The target is H/ACA RNA-protein complex protein Gar1 from a Thermoprotei archaeon.

Target sequence: MVFCRSFLSGVDLIRLGYFIHWTPSKKILVKMTMKKLPRLGVRVINSSGRVVGKVVDVIGPVKSPYAVVKPVRRNIDLKTYEELYIKPYFRRERK

Starting antibody Fv, with VH and VL each numbered sequentially: VH: EVQLQQSGGELAKPGASVKMSCKSSGYTRTRVVIHWAKQAAGAGLEWIGYIILDVGDAAYNAAFKGKATLAADKSSSTAYMAAAALTSEDSAVYYCARHDHYGLEYWGQGTTLTVSS VL: DVLMTQAPLTLPVSLGDQASISCRSSQAVGFGNVNIYLEWYLQKPGQSPALLIYKGSNRFSGVPDRFSGSGSGTDFTLKISRVEAEDLGVYYCFQTYSEEHTFGGGTKLEIK

A model of the two together, with the target as the first chain:
Amino acid sequence: MVFCRSFLSGVDLIRLGYFIHWTPSKKILVKMTMKKLPRLGVRVINSSGRVVGKVVDVIGPVKSPYAVVKPVRRNIDLKTYEELYIKPYFRRERK
Amino acid sequence: EVQLQQSGGELAKPGASVKMSCKSSGYTRTRVVIHWAKQAAGAGLEWIGYIILDVGDAAYNAAFKGKATLAADKSSSTAYMAAAALTSEDSAVYYCARHDHYGLEYWGQGTTLTVSS
Amino acid sequence: DVLMTQAPLTLPVSLGDQASISCRSSQAVGFGNVNIYLEWYLQKPGQSPALLIYKGSNRFSGVPDRFSGSGSGTDFTLKISRVEAEDLGVYYCFQTYSEEHTFGGGTKLEIK
Repeated sequence: MVFCRSFLSGVDLIRLGYFIHWTPSKKILVKMTMKKLPRLGVRVINSSGRVVGKVVDVIGPVKSPYAVVKPVRRNIDLKTYEELYIKPYFRRERK
Repeated sequence: EVQLQQSGGELAKPGASVKMSCKSSGYTRTRVVIHWAKQAAGAGLEWIGYIILDVGDAAYNAAFKGKATLAADKSSSTAYMAAAALTSEDSAVYYCARHDHYGLEYWGQGTTLTVSS
Repeated sequence: DVLMTQAPLTLPVSLGDQASISCRSSQAVGFGNVNIYLEWYLQKPGQSPALLIYKGSNRFSGVPDRFSGSGSGTDFTLKISRVEAEDLGVYYCFQTYSEEHTFGGGTKLEIK
């Protein structure tokens, strides 16, 4: 399991996977590397720490799933195979 | 510096299988994506597929599904391409290439496969 | 699948000439002005291919500024403002917009 340490207030980022290509509806298709399914609506962050979108679906085979990410805007610049991340909860959960 | 070293040339009979390798020096636990391409004599480059080494997942050109199988050995930073049911049409130079930040920035020297007719 | 058609197939030049190579795709290989998934490669005689241009127009490290890429959507052009002997070889465009990536058929740049 690969960990990516965040520079944000003690929050570790989880690698969601790699950007593969844009869907026909212009969503970000991510080949998942994480084993657990992400919660729908979770924000997705690029390698530069910028939010690129949110998870709206998980598709494909159970052993090889893809995350479908709705971009925050149409002009998000993504490099092929760019690593993308999600934020877990803060170390202390908000209630 | 990243370097890709491919296995030596192969001579095969029709109907046989071969397995060629592509060893990446400088491999890490982060993303490494190895692409494969075919170049028959006098012809252009034909994309076969890629494999993402840290997860072992691959994608293929539809024309090579059933012909080529991509695999990875993470511990040795080595990608493999196997080809089955060989015919003379499979004779070619096969390249591996590593995608990095911008594209296929590192290329192996090629492996020549000759399938006897 | 995305078909990539290059023209011309063979481009004879004199040293010092300008050269222009076309690559056309059967469907868009990007959108907008930032999402361009087209690369150019040069394969010199007896060598492996090498990256020249990424994202349609960006020169890779060490590529001379006489090389320029342009285009978007389905139509892309590679220009060499003043051909030198080291530029001879076969040029390939390559799209990574779709999961099935595609090389163009190649354009051989040679001395006439």

All structures and binding changes here are computed predictions, not measurements.

Problem 1. VL S98, in CDR-L3, has no steady contact with the target. Is the S98G variant predicted to bind more strongly or more weakly than the starting design?

Solution. More strongly, and it becomes the current lead. The G98 backbone hydrogen-bonds to target H21, perhaps because glycine allows a loop shape that serine disfavors. The pose also shifts: VH Y50 gains a hydrogen bond to target Y18, while VH D54 loses its salt bridge to target R15.

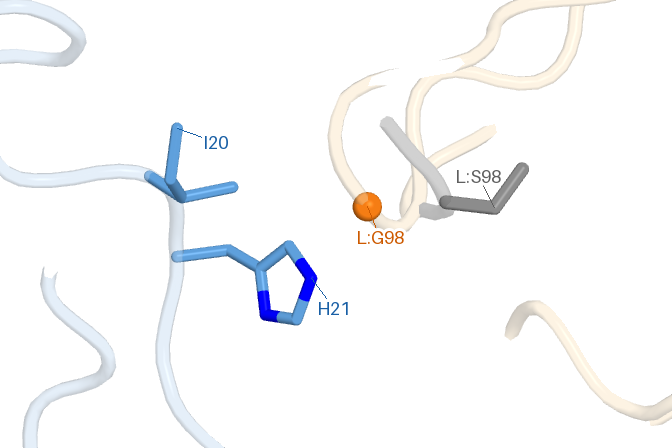
VL S98G near target I20 and H21, with the old side chain gray, the new residue orange and target residues blue. Only one of the repeated predictions is pictured each time, with dashes for its possible hydrogen bonds; the text follows the consensus of the predictions, so the two can differ.

Problem 2. VH V33, in CDR-H1, packs against target Y81. Suppose V33W were present. Would the current lead become a poorer binder?

Solution. Yes, a poorer one is predicted. W33 reaches both target Y18 and Y81, but the pose moves, VH Y50 leaves Y18, and VH R31 loses its hydrogen bond to the Y81 backbone. The large ring probably gains contact at its neighbors' expense.

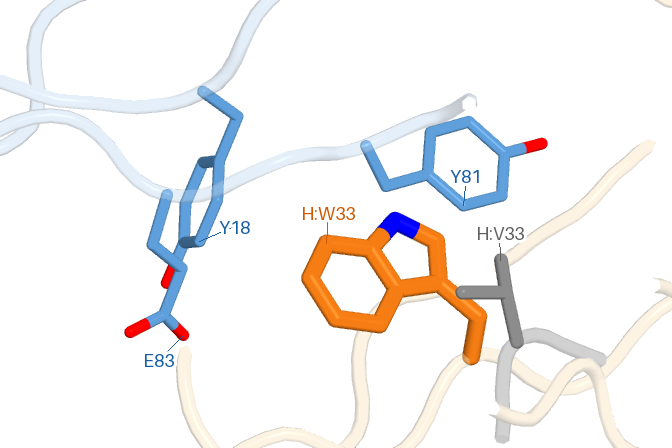
VH V33W beside target Y18, Y81 and E83.

Problem 3. VH Y50 hydrogen-bonds to target Y18 and packs against Y18 and Y81. VL N35 grazes target W22, and VL Y97 rests on target H21. Estimate whether VH Y50R with VL N35Y/Y97W improves, impairs or maintains binding.

Solution. It likely impairs it severely. The model cannot place this variant with confidence, so its contacts are unknown. A new charge among aromatic rings or extra bulk on VL could be responsible.

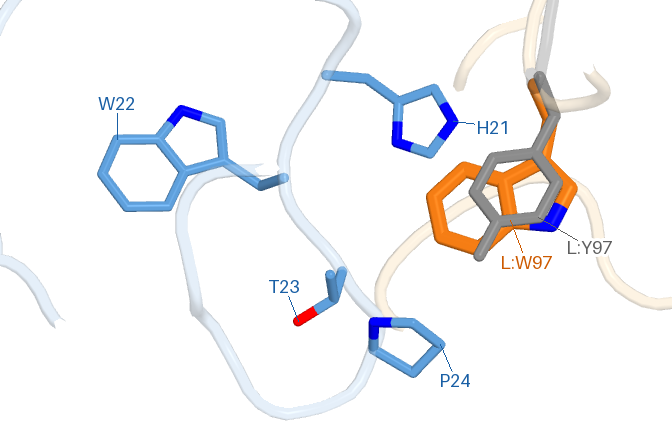
VL Y97W laid onto the earlier pose, near target H21, W22, T23 and P24.

Problem 4. VH L53 has no steady target contact. VL Y37 touches target H21 and hydrogen-bonds to the W22 backbone, while VL E99 lies against target K31 and hydrogen-bonds to Y66. Does VH L53I with VL Y37K/E99L make a stronger or a weaker binder than the current lead?

Solution. A far weaker one is predicted, with no reliable pose. Losing an aromatic ring and adding positive charge against a basic target may both hurt, though this trial isolates neither.

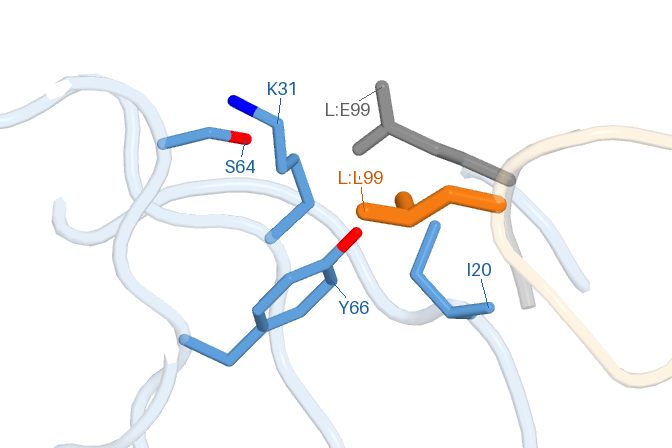
VL E99L laid onto the earlier pose, near target I20, K31, S64 and Y66.

Problem 5. VH H99, in CDR-H3, packs against target T80 and Y81. Suppose VH H99D were combined with VL Y37W/E99D, replacing the VL residues that meet target H21, W22, K31 and Y66. Would binding suffer?

Solution. Yes, badly, the model predicts, and it settles on no convincing pose. Aspartate may be a poor substitute for a ring beside Y81, but either VL mutation could also contribute.

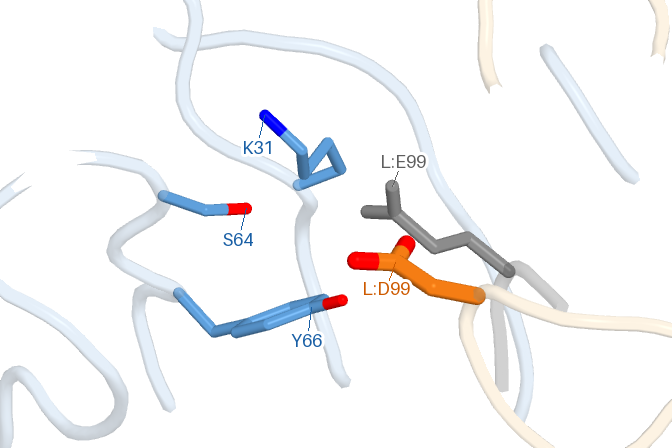
VL E99D laid onto the earlier pose, near target K31, S64 and Y66.

Problem 6. In CDR-H2, VH I52 packs against target Y18 and Y81, and VH D57 forms a salt bridge with target R15. VL N33 has no steady contact. Estimate the effect of VH I52M/D57F with VL N33S.

Solution. It likely improves binding, and all three mutations join the current lead. M52 keeps both tyrosine contacts, F57 packs against target K31 and Y66, and S33 stays clear. In the shifted pose, VH D54 takes over the R15 salt bridge and hydrogen-bonds to Y18, which VH Y50 releases. The design may thus gain nonpolar packing while keeping a charge pair, although no single mutation can be credited.

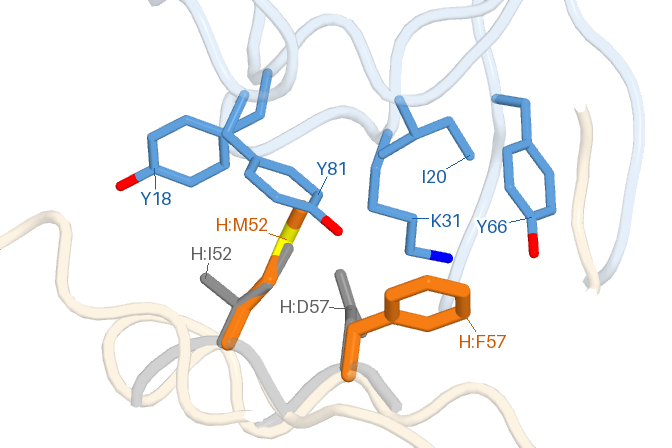
VH I52M/D57F among target Y18, I20, K31, Y66 and Y81.

Problem 7. Neither VH D100 in CDR-H3 nor VL E100 in CDR-L3 touches the target steadily. Which better describes VH D100E with VL E100S: stronger than the current lead, or weaker?

Solution. Stronger, by prediction, and both mutations are carried forward. Neither new residue makes steady contact, so contacts do not explain the gain. An indirect effect on loop shape is possible.

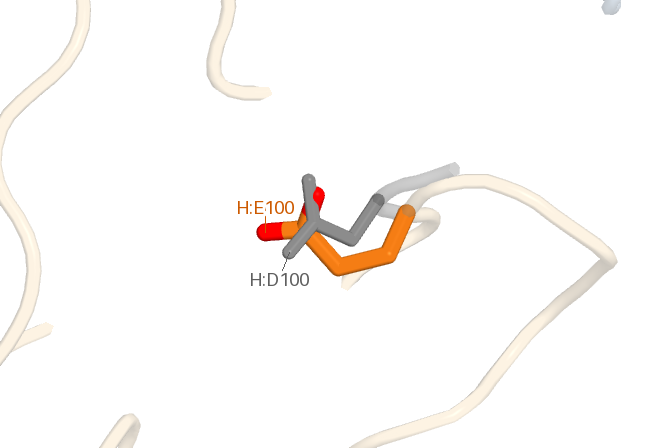
VH D100E, with no target residue close enough to draw.

Problem 8. VL F31, in CDR-L1, packs against target W22 and K26. With F31V, would the current lead bind more poorly?

Solution. Yes, according to the model. V31 touches the same residues, but VL Y37 loses its hold on W22 and VH F57 leaves target Y66. Valine's smaller surface probably supports this patch less well than a ring.

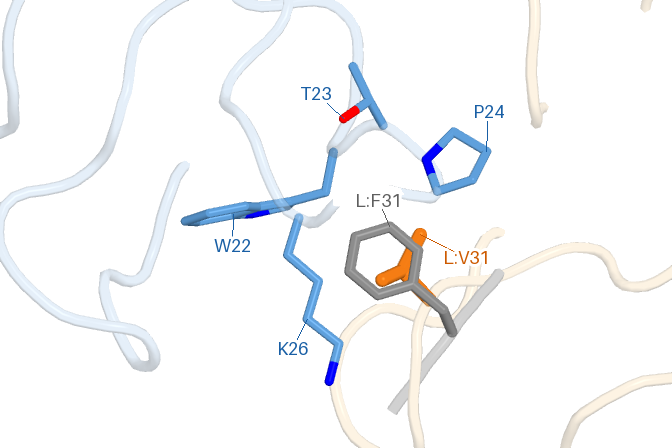
VL F31V beside target W22, T23, P24 and K26.

Problem 9. VL V34 rests against target N75, and VL H101 just brushes target Y81. Is VL V34H/H101V likely to improve, impair or maintain binding?

Solution. It likely impairs it greatly. H34 still touches N75, while V101 makes no steady contact. These modest differences do not account for so large a drop.

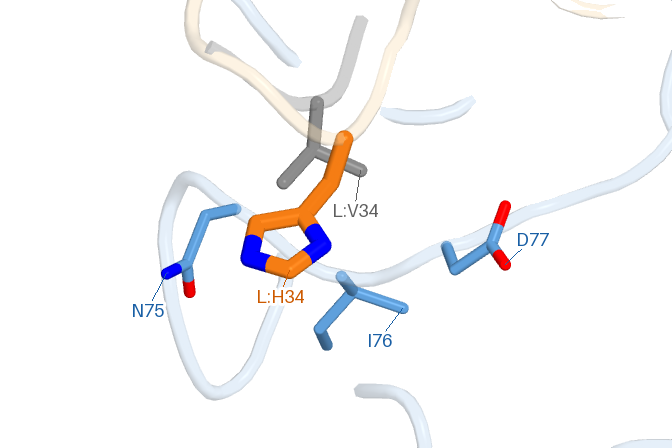
VL V34H near target N75, I76 and D77.

Problem 10. In the current lead, VH Y50 packs against target Y81. Is the Y50W variant a stronger binder or a weaker one?

Solution. A much weaker one is predicted, and no dependable pose emerges. Since this mutation stands alone, aromatic character is evidently not enough. The site may need tyrosine's particular size and shape.

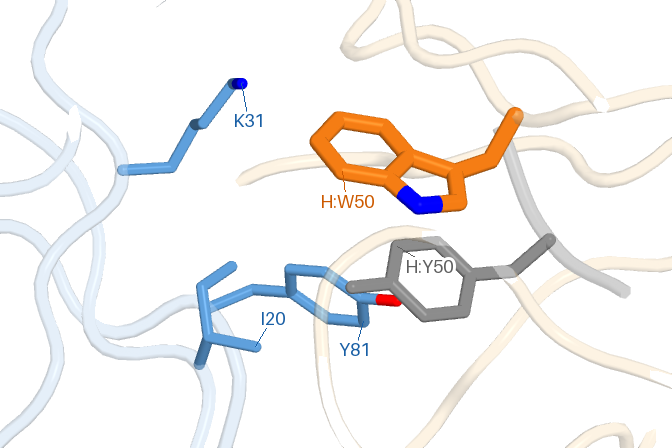
VH Y50W near target I20, K31 and Y81.

Problem 11. VL Y37, in CDR-L1, both packs against and hydrogen-bonds to target W22. Suppose it became Y37D. Would binding weaken?

Solution. Yes, the predicted loss is large. D37 gives up W22 and only grazes target T80, and new hydrogen bonds from VL Y97 and E99 do not compensate. Variants containing lysine or tryptophan here also fared badly, suggesting that tyrosine's combination of ring, hydroxyl and reach matters.

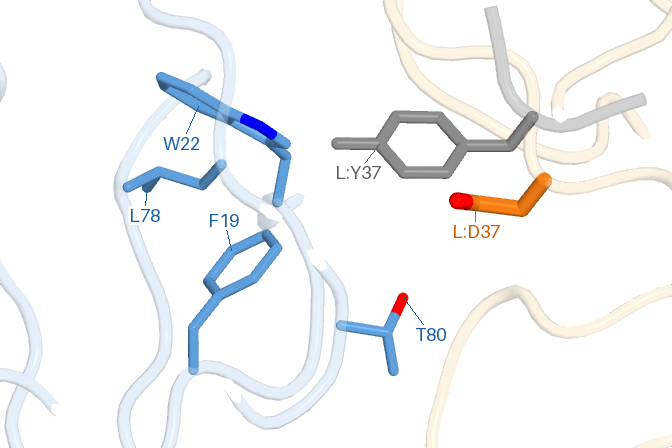
VL Y37D among target F19, W22, L78 and T80.

Problem 12. VH M52 contacts target Y18 and Y81, and VL F31 contacts target W22 and K26. Estimate how VH M52I with VL F31N affects binding.

Solution. It likely impairs it. I52 keeps only Y18, and N31 only W22. As with F31V, a smaller side chain may cover the VL patch poorly, though the VH reversion could share the cost.

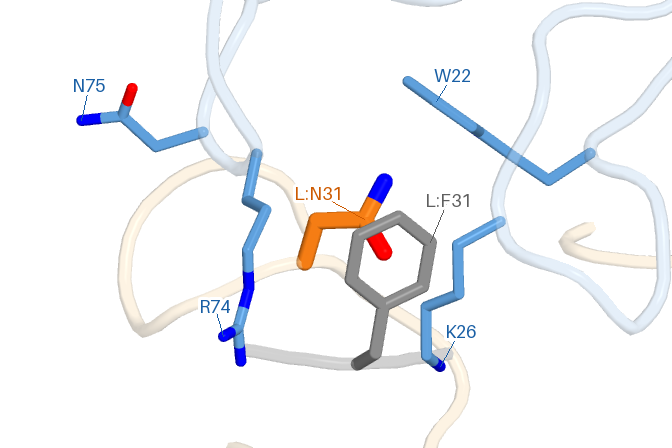
VL F31N near target W22, K26, R74 and N75.

Problem 13. VH R31 packs against target Y18 and Y81. VH D54 forms a salt bridge with target R15 and both touches and hydrogen-bonds to Y18. VL V34 meets target N75. Is VH R31N/D54S with VL V34G stronger or weaker than the current lead?

Solution. Far weaker, in the prediction. N31 and S54 retain contact with Y18, but their links to Y81 and R15 disappear, and G34 lets go of N75. The pose shifts, taking VL F31 off target W22 and K26. Shortening side chains on both chains probably removes too much support.

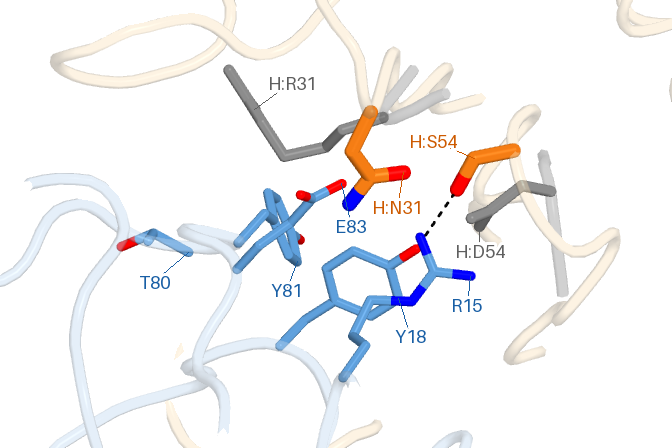
VH R31N/D54S near target R15, Y18, T80, Y81 and E83.

Problem 14. VH R31 lies against target Y18 and Y81, and VH Y50 against Y81. Would VH R31H/Y50Q make a poorer binder?

Solution. Yes, a far poorer one is expected. H31 keeps both tyrosines and adds a hydrogen bond to target E83, but Q50 scarcely reaches Y81, and VH H99 loses target T80. Removing the Y50 ring is a plausible cause, though not isolated here.

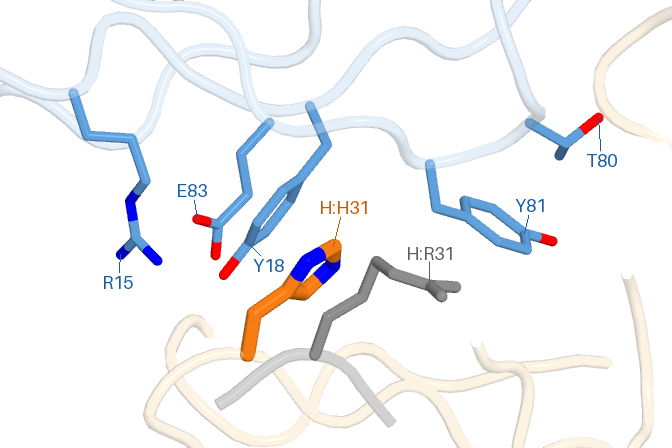
VH R31H near target R15, Y18, T80, Y81 and E83.

Problem 15. VH Y50 packs against target Y81, VH F57 against target K31 and Y66, and VH H99 against target T80 and Y81. Estimate whether VH Y50L/F57V/H99Q improves, impairs or maintains binding.

Solution. It likely impairs it. L50 still meets Y81, V57 loses steady contact, and Q99 turns to target K79 and the T80 backbone. In the shifted pose, VH R31 and V33 also leave Y81, and VH D54 sits near the like charge of target E83. Exchanging these rings for smaller groups seems to loosen the fit around Y81.

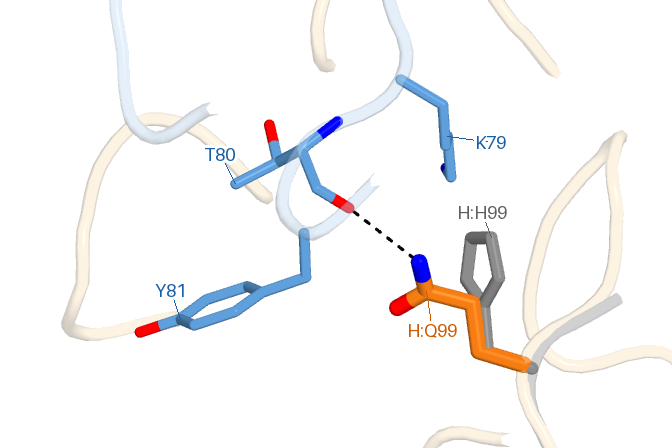
VH H99Q beside target K79, T80 and Y81.

The best design overall comes from trial 7 and carries VH I52M/D57F/D100E with VL N33S/S98G/E100S. It is predicted to bind far better than the starting design, with a confidently modelled interface.

Final sequence: VH: EVQLQQSGGELAKPGASVKMSCKSSGYTRTRVVIHWAKQAAGAGLEWIGYIMLDVGFAAYNAAFKGKATLAADKSSSTAYMAAAALTSEDSAVYYCARHEHYGLEYWGQGTTLTVSS VL: DVLMTQAPLTLPVSLGDQASISCRSSQAVGFGSVNIYLEWYLQKPGQSPALLIYKGSNRFSGVPDRFSGSGSGTDFTLKISRVEAEDLGVYYCFQTYGESHTFGGGTKLEIK

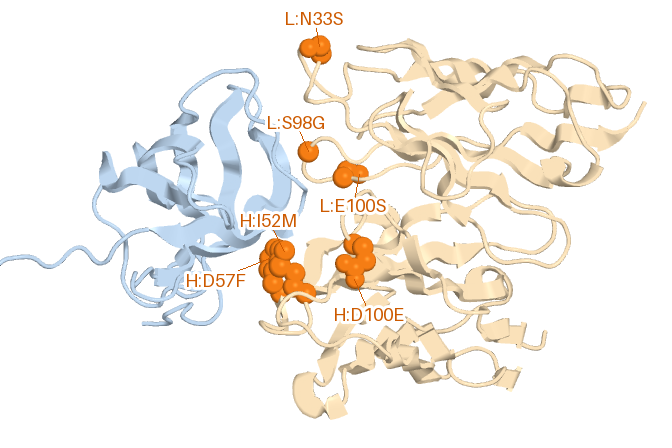
The final complex, with the target pale blue, the binder pale orange and side chains that differ from the start as orange spheres.

The predictions favor a binder that grips two aromatic patches on Gar1. At target Y18 and Y81, they favor close packing from VH R31, a small V33, tyrosine at 50, methionine at 52 and H99, with VH H35 hydrogen-bonding to Y81. At target W22, they favor the rings of VL F31 and Y37, assisted by VL N35 and Y97.

Around these patches, the best model pairs acidic VH D54 with target R15 and basic VL K55 with target D77, lays VH F57 against target K31 and Y66, and has glycine at VL 98. Single mutations argue against tryptophan at VH 33 or 50, valine at VL 31 and aspartate at VL 37. The other preferences are less certain, resting on combined mutations or modelled contacts alone. In general, the predictions discourage adding bulk beside target Y81 or stripping rings away from target W22, even when new contacts appear elsewhere.